The target is Clp protease from Nocardioides, or possibly one domain of it: MLERFTRNARDVVLRAHEAARAAGAAEVLPAHLFVTLVDTDGTLAVNVLEDLGATREEVRRVVRGLTGHRPMGLSTDDAEALRLLGIDLDDVMRRIDRDLGGAAENETTGPRKVRHARPRFAKASKKVLELSLREAIRLGDGFIGSEHILLGLLRAADPVVIGTLEAFDLKPEDVRRAVEEAERRTG

The starting binder is a nanobody, numbered sequentially along its chain: EVQLVESGGGLVQPGGSLRLSCAASGRPLFYYLMGWFRQAPGQEREFVALIGRSGDKTDYSDSAKGRFTISRDNAKNTVYLQMNSLKPEDTGVYFCAATKRPYSTDYYWGQGTQVTVSS

All structures and outcomes here are computed, and none has been tested at the bench.

As long as F30T/Y31V is included, the binder is predicted to underperform the starting design, our first baseline. In CDR1, F30 lies against the target's R177, A178 and E181, while Y31 touches D51, L52 and A178 and hydrogen bonds to E181. The variant cannot be placed reliably, perhaps because two short side chains cover much less surface than two rings.

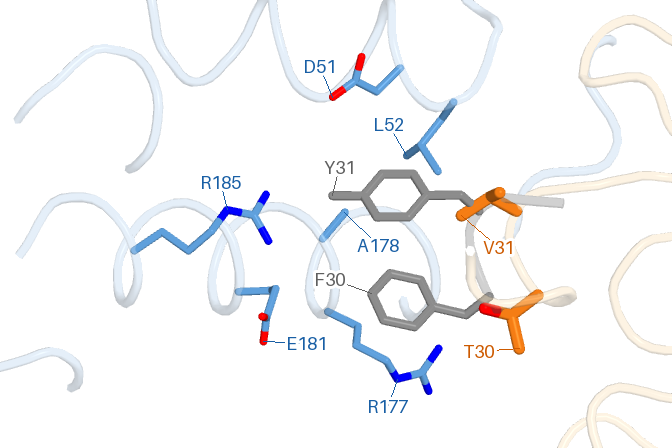
F30T/Y31V near target D51, L52, R177, A178 and E181, with old side chains gray, new ones orange and target residues blue. Each close-up shows one of several predicted models, with close polar atoms joined by dashes; only those that persist from model to model count as bonds in the text.

As a result of Y31->W, predicted affinity drops. Tryptophan keeps an aromatic ring but lacks the hydroxyl that tyrosine can offer the target's E181. The binding position becomes uncertain, so a poorer polar match or awkward bulk is only a guess at the cause.

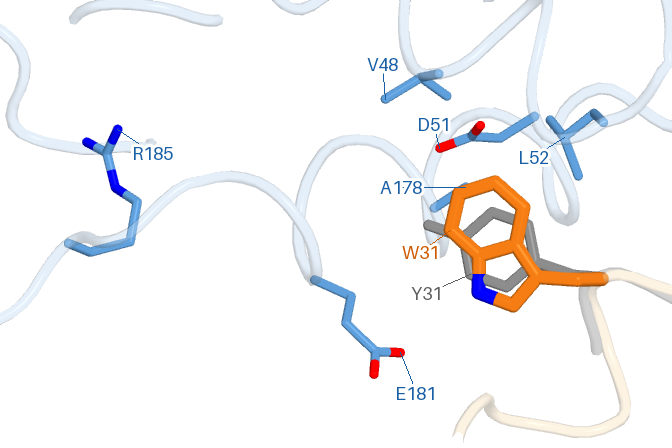
Y31->W beside target D51, L52, A178 and E181.

The F30W/K100V variant, also built from the starting design, is the stronger binder in the prediction and becomes the baseline. W30 keeps contact with the target's R177 and A178 but not E181. In CDR3, V100 meets target L52 and G53, where lysine touched D51. Nearby, binder S54 gains a hydrogen bond to K171, while P28 leaves E181 and Y31 leaves D51. Better nonpolar packing is plausible, but this variant cannot separate the two edits.

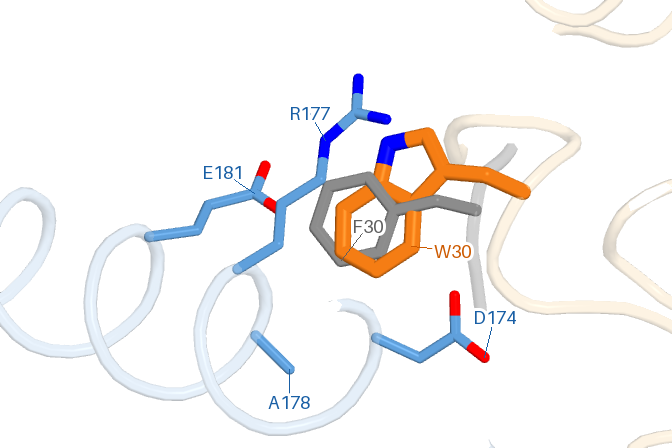
F30->W among target D174, R177, A178 and E181.

Carrying Y31->R, the modelled complex appears more stable than the baseline, so the edit is kept. Tyrosine touched the target's L52 and hydrogen bonded to E181. Arginine forms salt bridges with D51 and E181, and the neighboring W30 picks up target D174. A long, positive side chain seems to suit this acidic spot, even with the target's like-charged R185 close by.

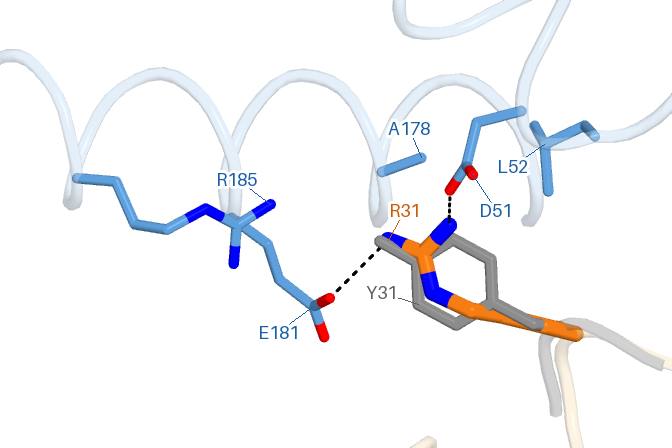
Y31->R with target D51, L52, E181 and R185.

The complex between the target and the G52H/R101M variant is predicted to bind far less tightly than the baseline. Binder G52, in CDR2, only grazes target D169, and R101, in CDR3, rests against target G53 and F168. No dependable placement emerges for the variant. Histidine may crowd a spot where glycine fits, or the arginine may be missed, and either could account for the loss.

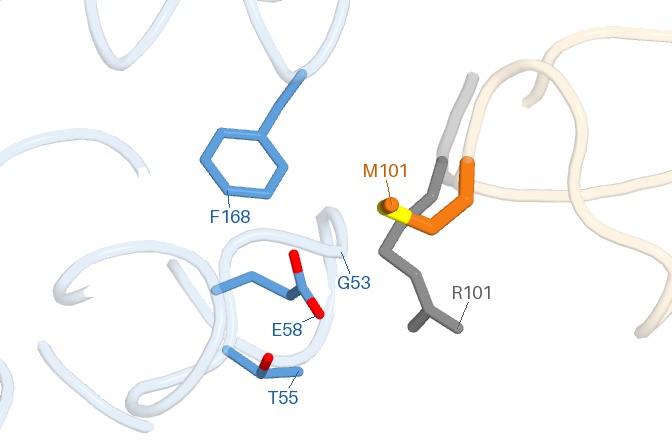
R101->M near target G53, T55, E58 and F168.

With S54->H included, the binder is expected to outbind the baseline, and this variant takes its place. Serine in this CDR2 position hydrogen bonded to the target's K171. Histidine lies against K171, E173 and D174 and hydrogen bonds to D174. The ring probably helps by covering more surface while staying polar, although binder D56 now sits near the like-charged D169 of the target.

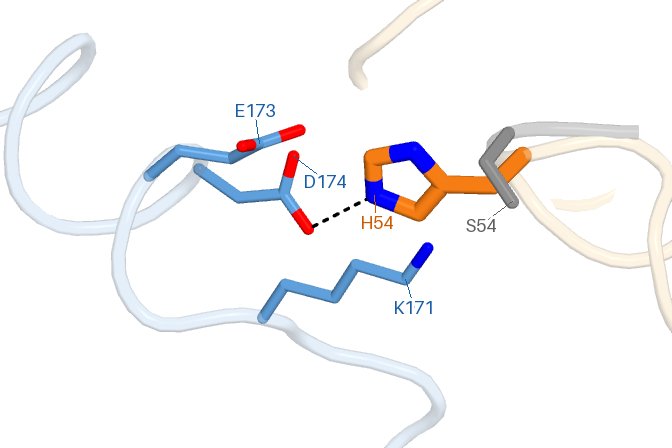
S54->H against target K171, E173 and D174.

As a result of W30->F, much of the predicted affinity is lost. In the baseline, W30 spans the target's L52, D174, R177 and A178, whereas phenylalanine holds only R177. This isolates position 30 and suggests that the larger indole ring is needed to reach across the patch.

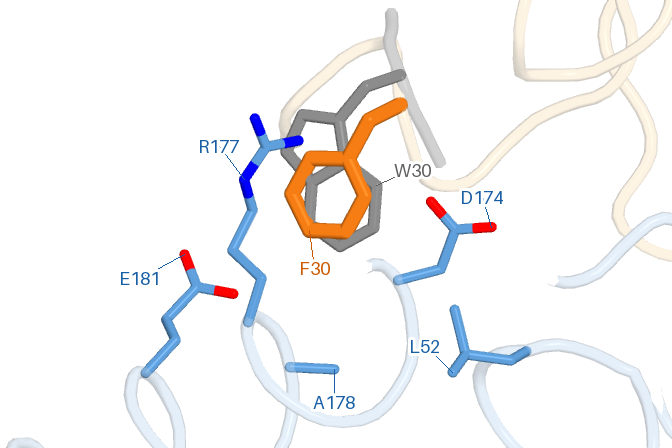
W30->F among target L52, D174, R177 and A178.

The W30V/R53S variant, built from the same baseline, is computed to be a far weaker binder. Besides shrinking W30, it removes the CDR2 arginine that hydrogen bonds to the backbone of target L52, F168 and D169 and leans on L170. Serine is presumably too short to do that job, but with two edits and no trustworthy pose, the loss cannot be apportioned.

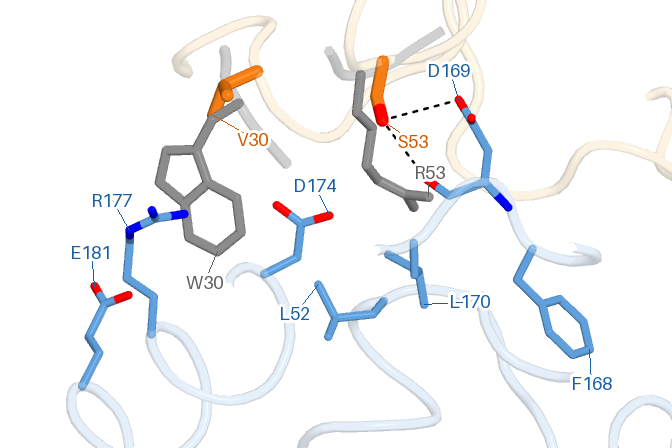
W30V/R53S near target L52, F168, D169, L170, D174 and R177.

Carrying W30L/R53I, the predicted complex appears far less stable than the baseline. These replacements are bulkier than valine and serine, yet the binder again finds no clear position. Leucine lacks the broad face of tryptophan, and isoleucine's side chain cannot hydrogen bond to the target backbone, so hydrophobicity alone seems insufficient for this pair of positions.

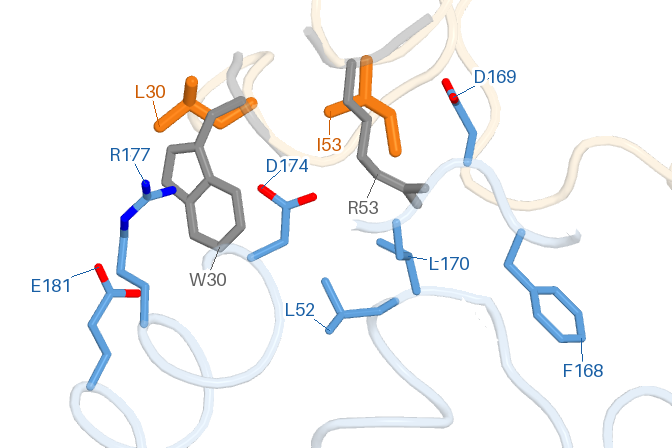
W30L/R53I near target L52, F168, D169, L170, D174 and R177.

The complex between the target and the R53->M variant is modelled as binding far less tightly than the baseline. W30 is intact here, so changing the arginine is enough to leave the pose uncertain. Methionine is long and flexible but has no guanidinium group. The likely need is for hydrogen bond donors facing the target's backbone carbonyls, which also fits the serine and isoleucine results.

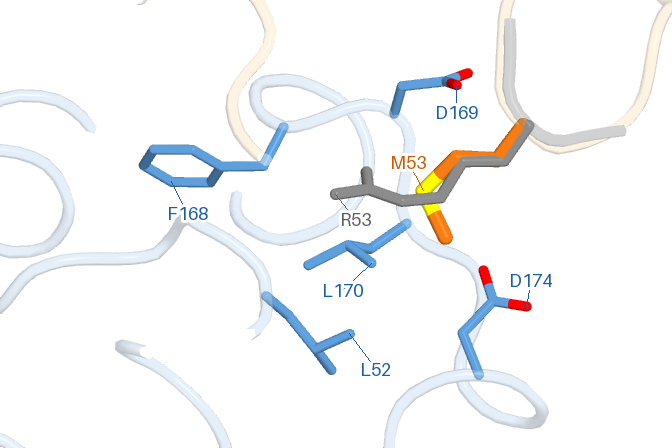
R53->M, with the variant laid onto the earlier design's pose, near target L52, F168, D169 and L170.

As long as R31->Y is included, the binder is predicted to fall short of the baseline. The restored tyrosine touches target L52 and hydrogen bonds to E181, but the salt bridges to D51 and E181 are gone, and binder W30 slips off L52. This supports the idea that charge pairing is what favors arginine here.

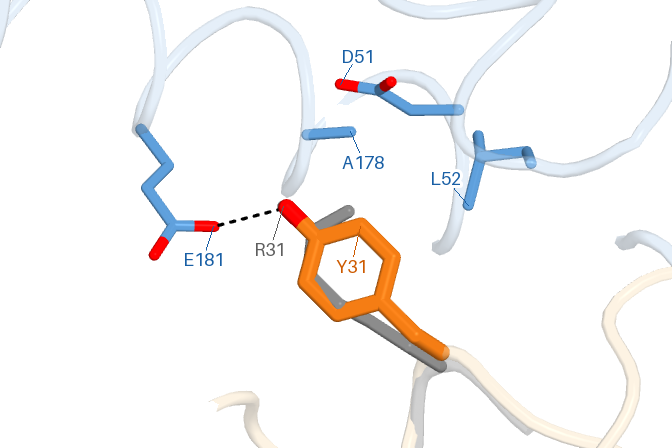
R31->Y beside target D51, L52, A178 and E181.

As a result of W30F/R31Y, computed affinity falls sharply. F30 touches the target's R177 and A178 but misses L52 and D174. Y31 lies against D51, L52, A178 and E181, hydrogen bonding to the last, while binder R27 and P28 gain contact with D51 and E181 respectively. Those additions apparently cannot replace the indole and the salt bridges, in line with each reversal on its own.

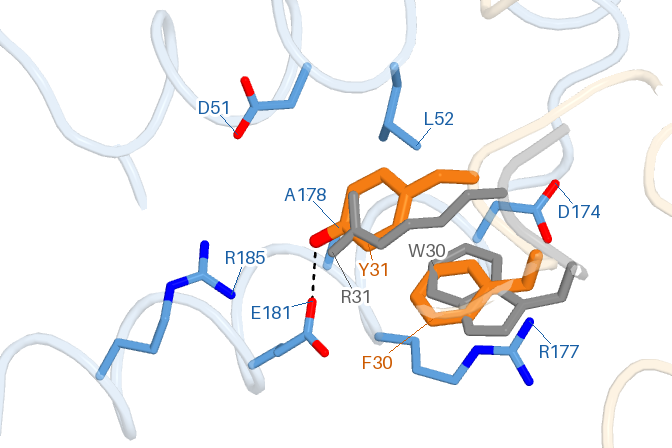
W30F/R31Y among target D51, L52, D174, R177, A178 and E181.

The L33->W variant of the baseline comes out as the weaker binder in the prediction. Either side chain at this CDR1 position touches the target's D169, but the surroundings shift. Binder K57 gains contact with D169 and a hydrogen bond to the backbone of E166. Meanwhile, H54 loses its packing against D174, D56 its salt bridge to K171, and R101 its contact with target G53. The extra bulk may push neighboring loops out of place.

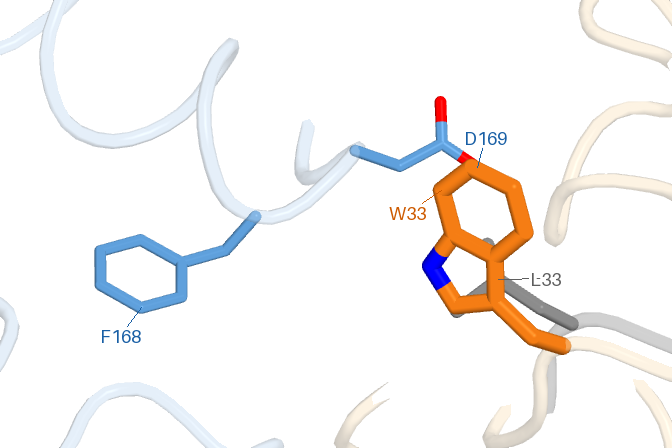
L33->W next to target F168 and D169.

Carrying V100->K, the modelled complex appears about as stable as the baseline, which keeps its valine. Lysine retains the contacts with target L52 and G53 and adds a salt bridge and a hydrogen bond to D51, the latter through that residue's backbone. The contacts do not explain why this brings no gain. It does suggest that tryptophan drove the earlier F30W/K100V improvement.

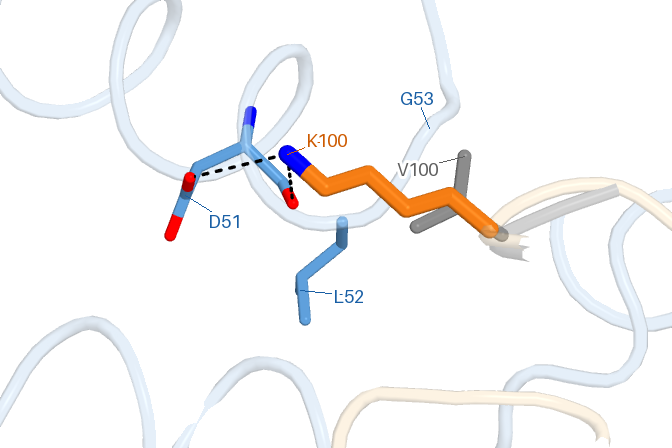
V100->K near target D51, L52 and G53, with the old binder laid onto the new pose.

The complex between the target and the L33->N variant is expected to bind less tightly than the baseline. Asparagine hardly reaches target D169, and binder W30 and P102 lose their contacts with L52 and F168 respectively. Taken with the tryptophan result, this points to a medium-sized nonpolar side chain as the better fit.

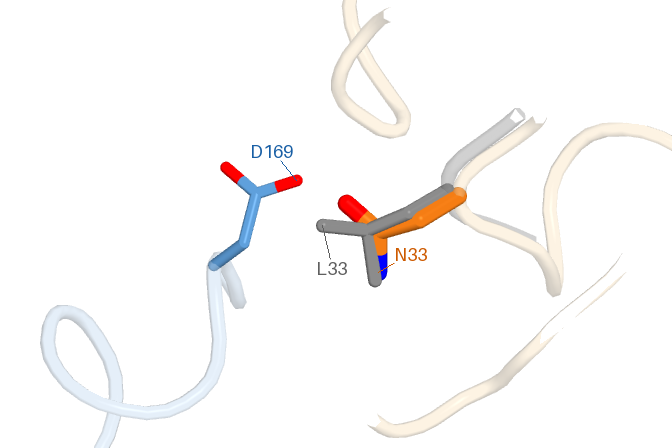
L33->N next to target D169.

With P102->A included, the binder is predicted to track the baseline closely, and the edit is not taken up. Proline in CDR3 rests against the target's F168, while alanine makes no lasting contact, and binder W30 also loses L52. Those losses have little apparent effect, so the proline's contact is probably peripheral.

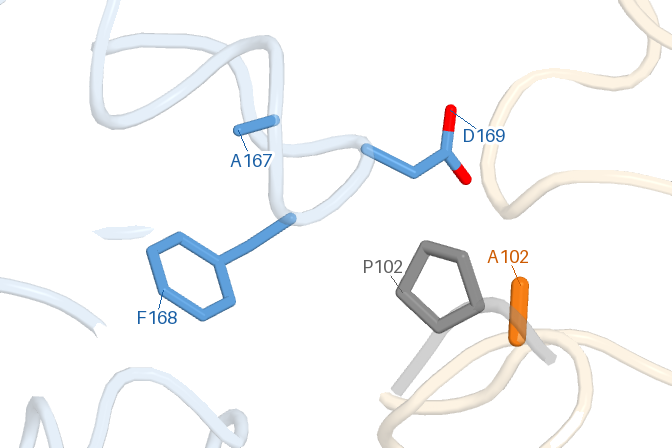
P102->A near target A167, F168 and D169.

As a result of R31H/V100S, predicted affinity is lost. H31 only brushes target D51, L52 and E181, without the salt bridges, and S100 keeps L52 but lets go of G53. Binder R53 gains packing against D169, and Y103 touches A167 and hydrogen bonds to its backbone. A short, mostly neutral histidine is a plausible cause given the other results at 31, though serine may contribute.

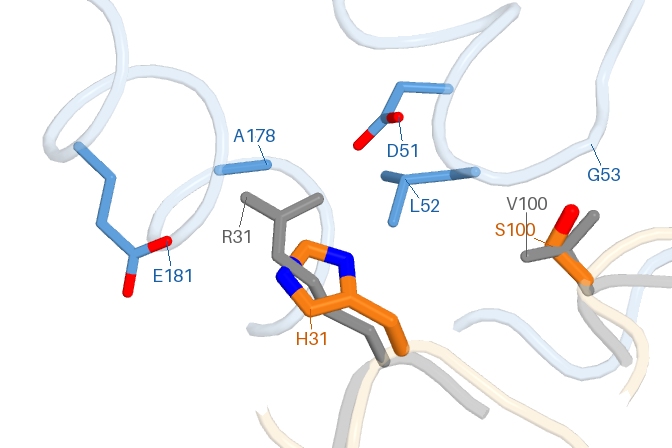
R31H/V100S near target D51, L52, G53, A178 and E181.

The best design overall carries F30W/Y31R/S54H/K100V, has a confidently modelled interface, and is predicted to bind far better than the start: EVQLVESGGGLVQPGGSLRLSCAASGRPLWRYLMGWFRQAPGQEREFVALIGRHGDKTDYSDSAKGRFTISRDNAKNTVYLQMNSLKPEDTGVYFCAATVRPYSTDYYWGQGTQVTVSS

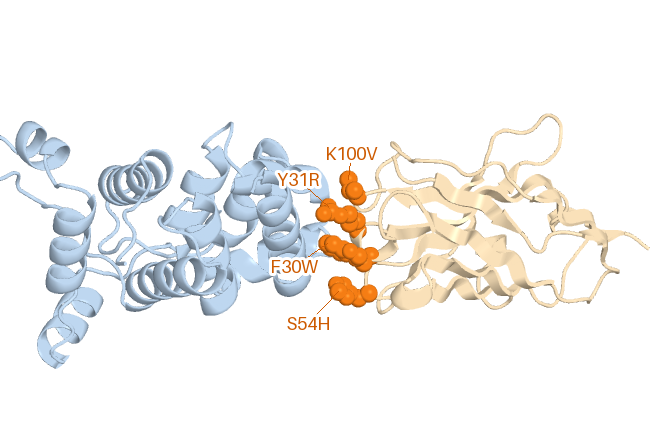
The whole final complex, with the target pale blue, the binder pale orange and the side chains that differ from the start as orange spheres.

For this target, the predictions favor an interface built around binder positions 30, 31, 53 and 54. Position 30 wants tryptophan's broad ring across target L52, D174, R177 and A178. Position 31 does best with arginine, whose charge and reach pair it with D51 and E181. Position 53 needs its arginine, apparently to hydrogen bond to the backbone of L52, F168 and D169. At 54, histidine offers a polar ring that covers K171, E173 and D174.

Around that core, the models favor leucine at 33, and the binder's R27, D56 and K57 form salt bridges with target D51, K171 and D169 respectively, though none was varied. Position 100 accepts valine or lysine, and 102 accepts proline or alanine. The predictions argue against shrinking W30, putting uncharged side chains at 31 or 53, making 33 much bulkier or polar, and introducing G52H/R101M together.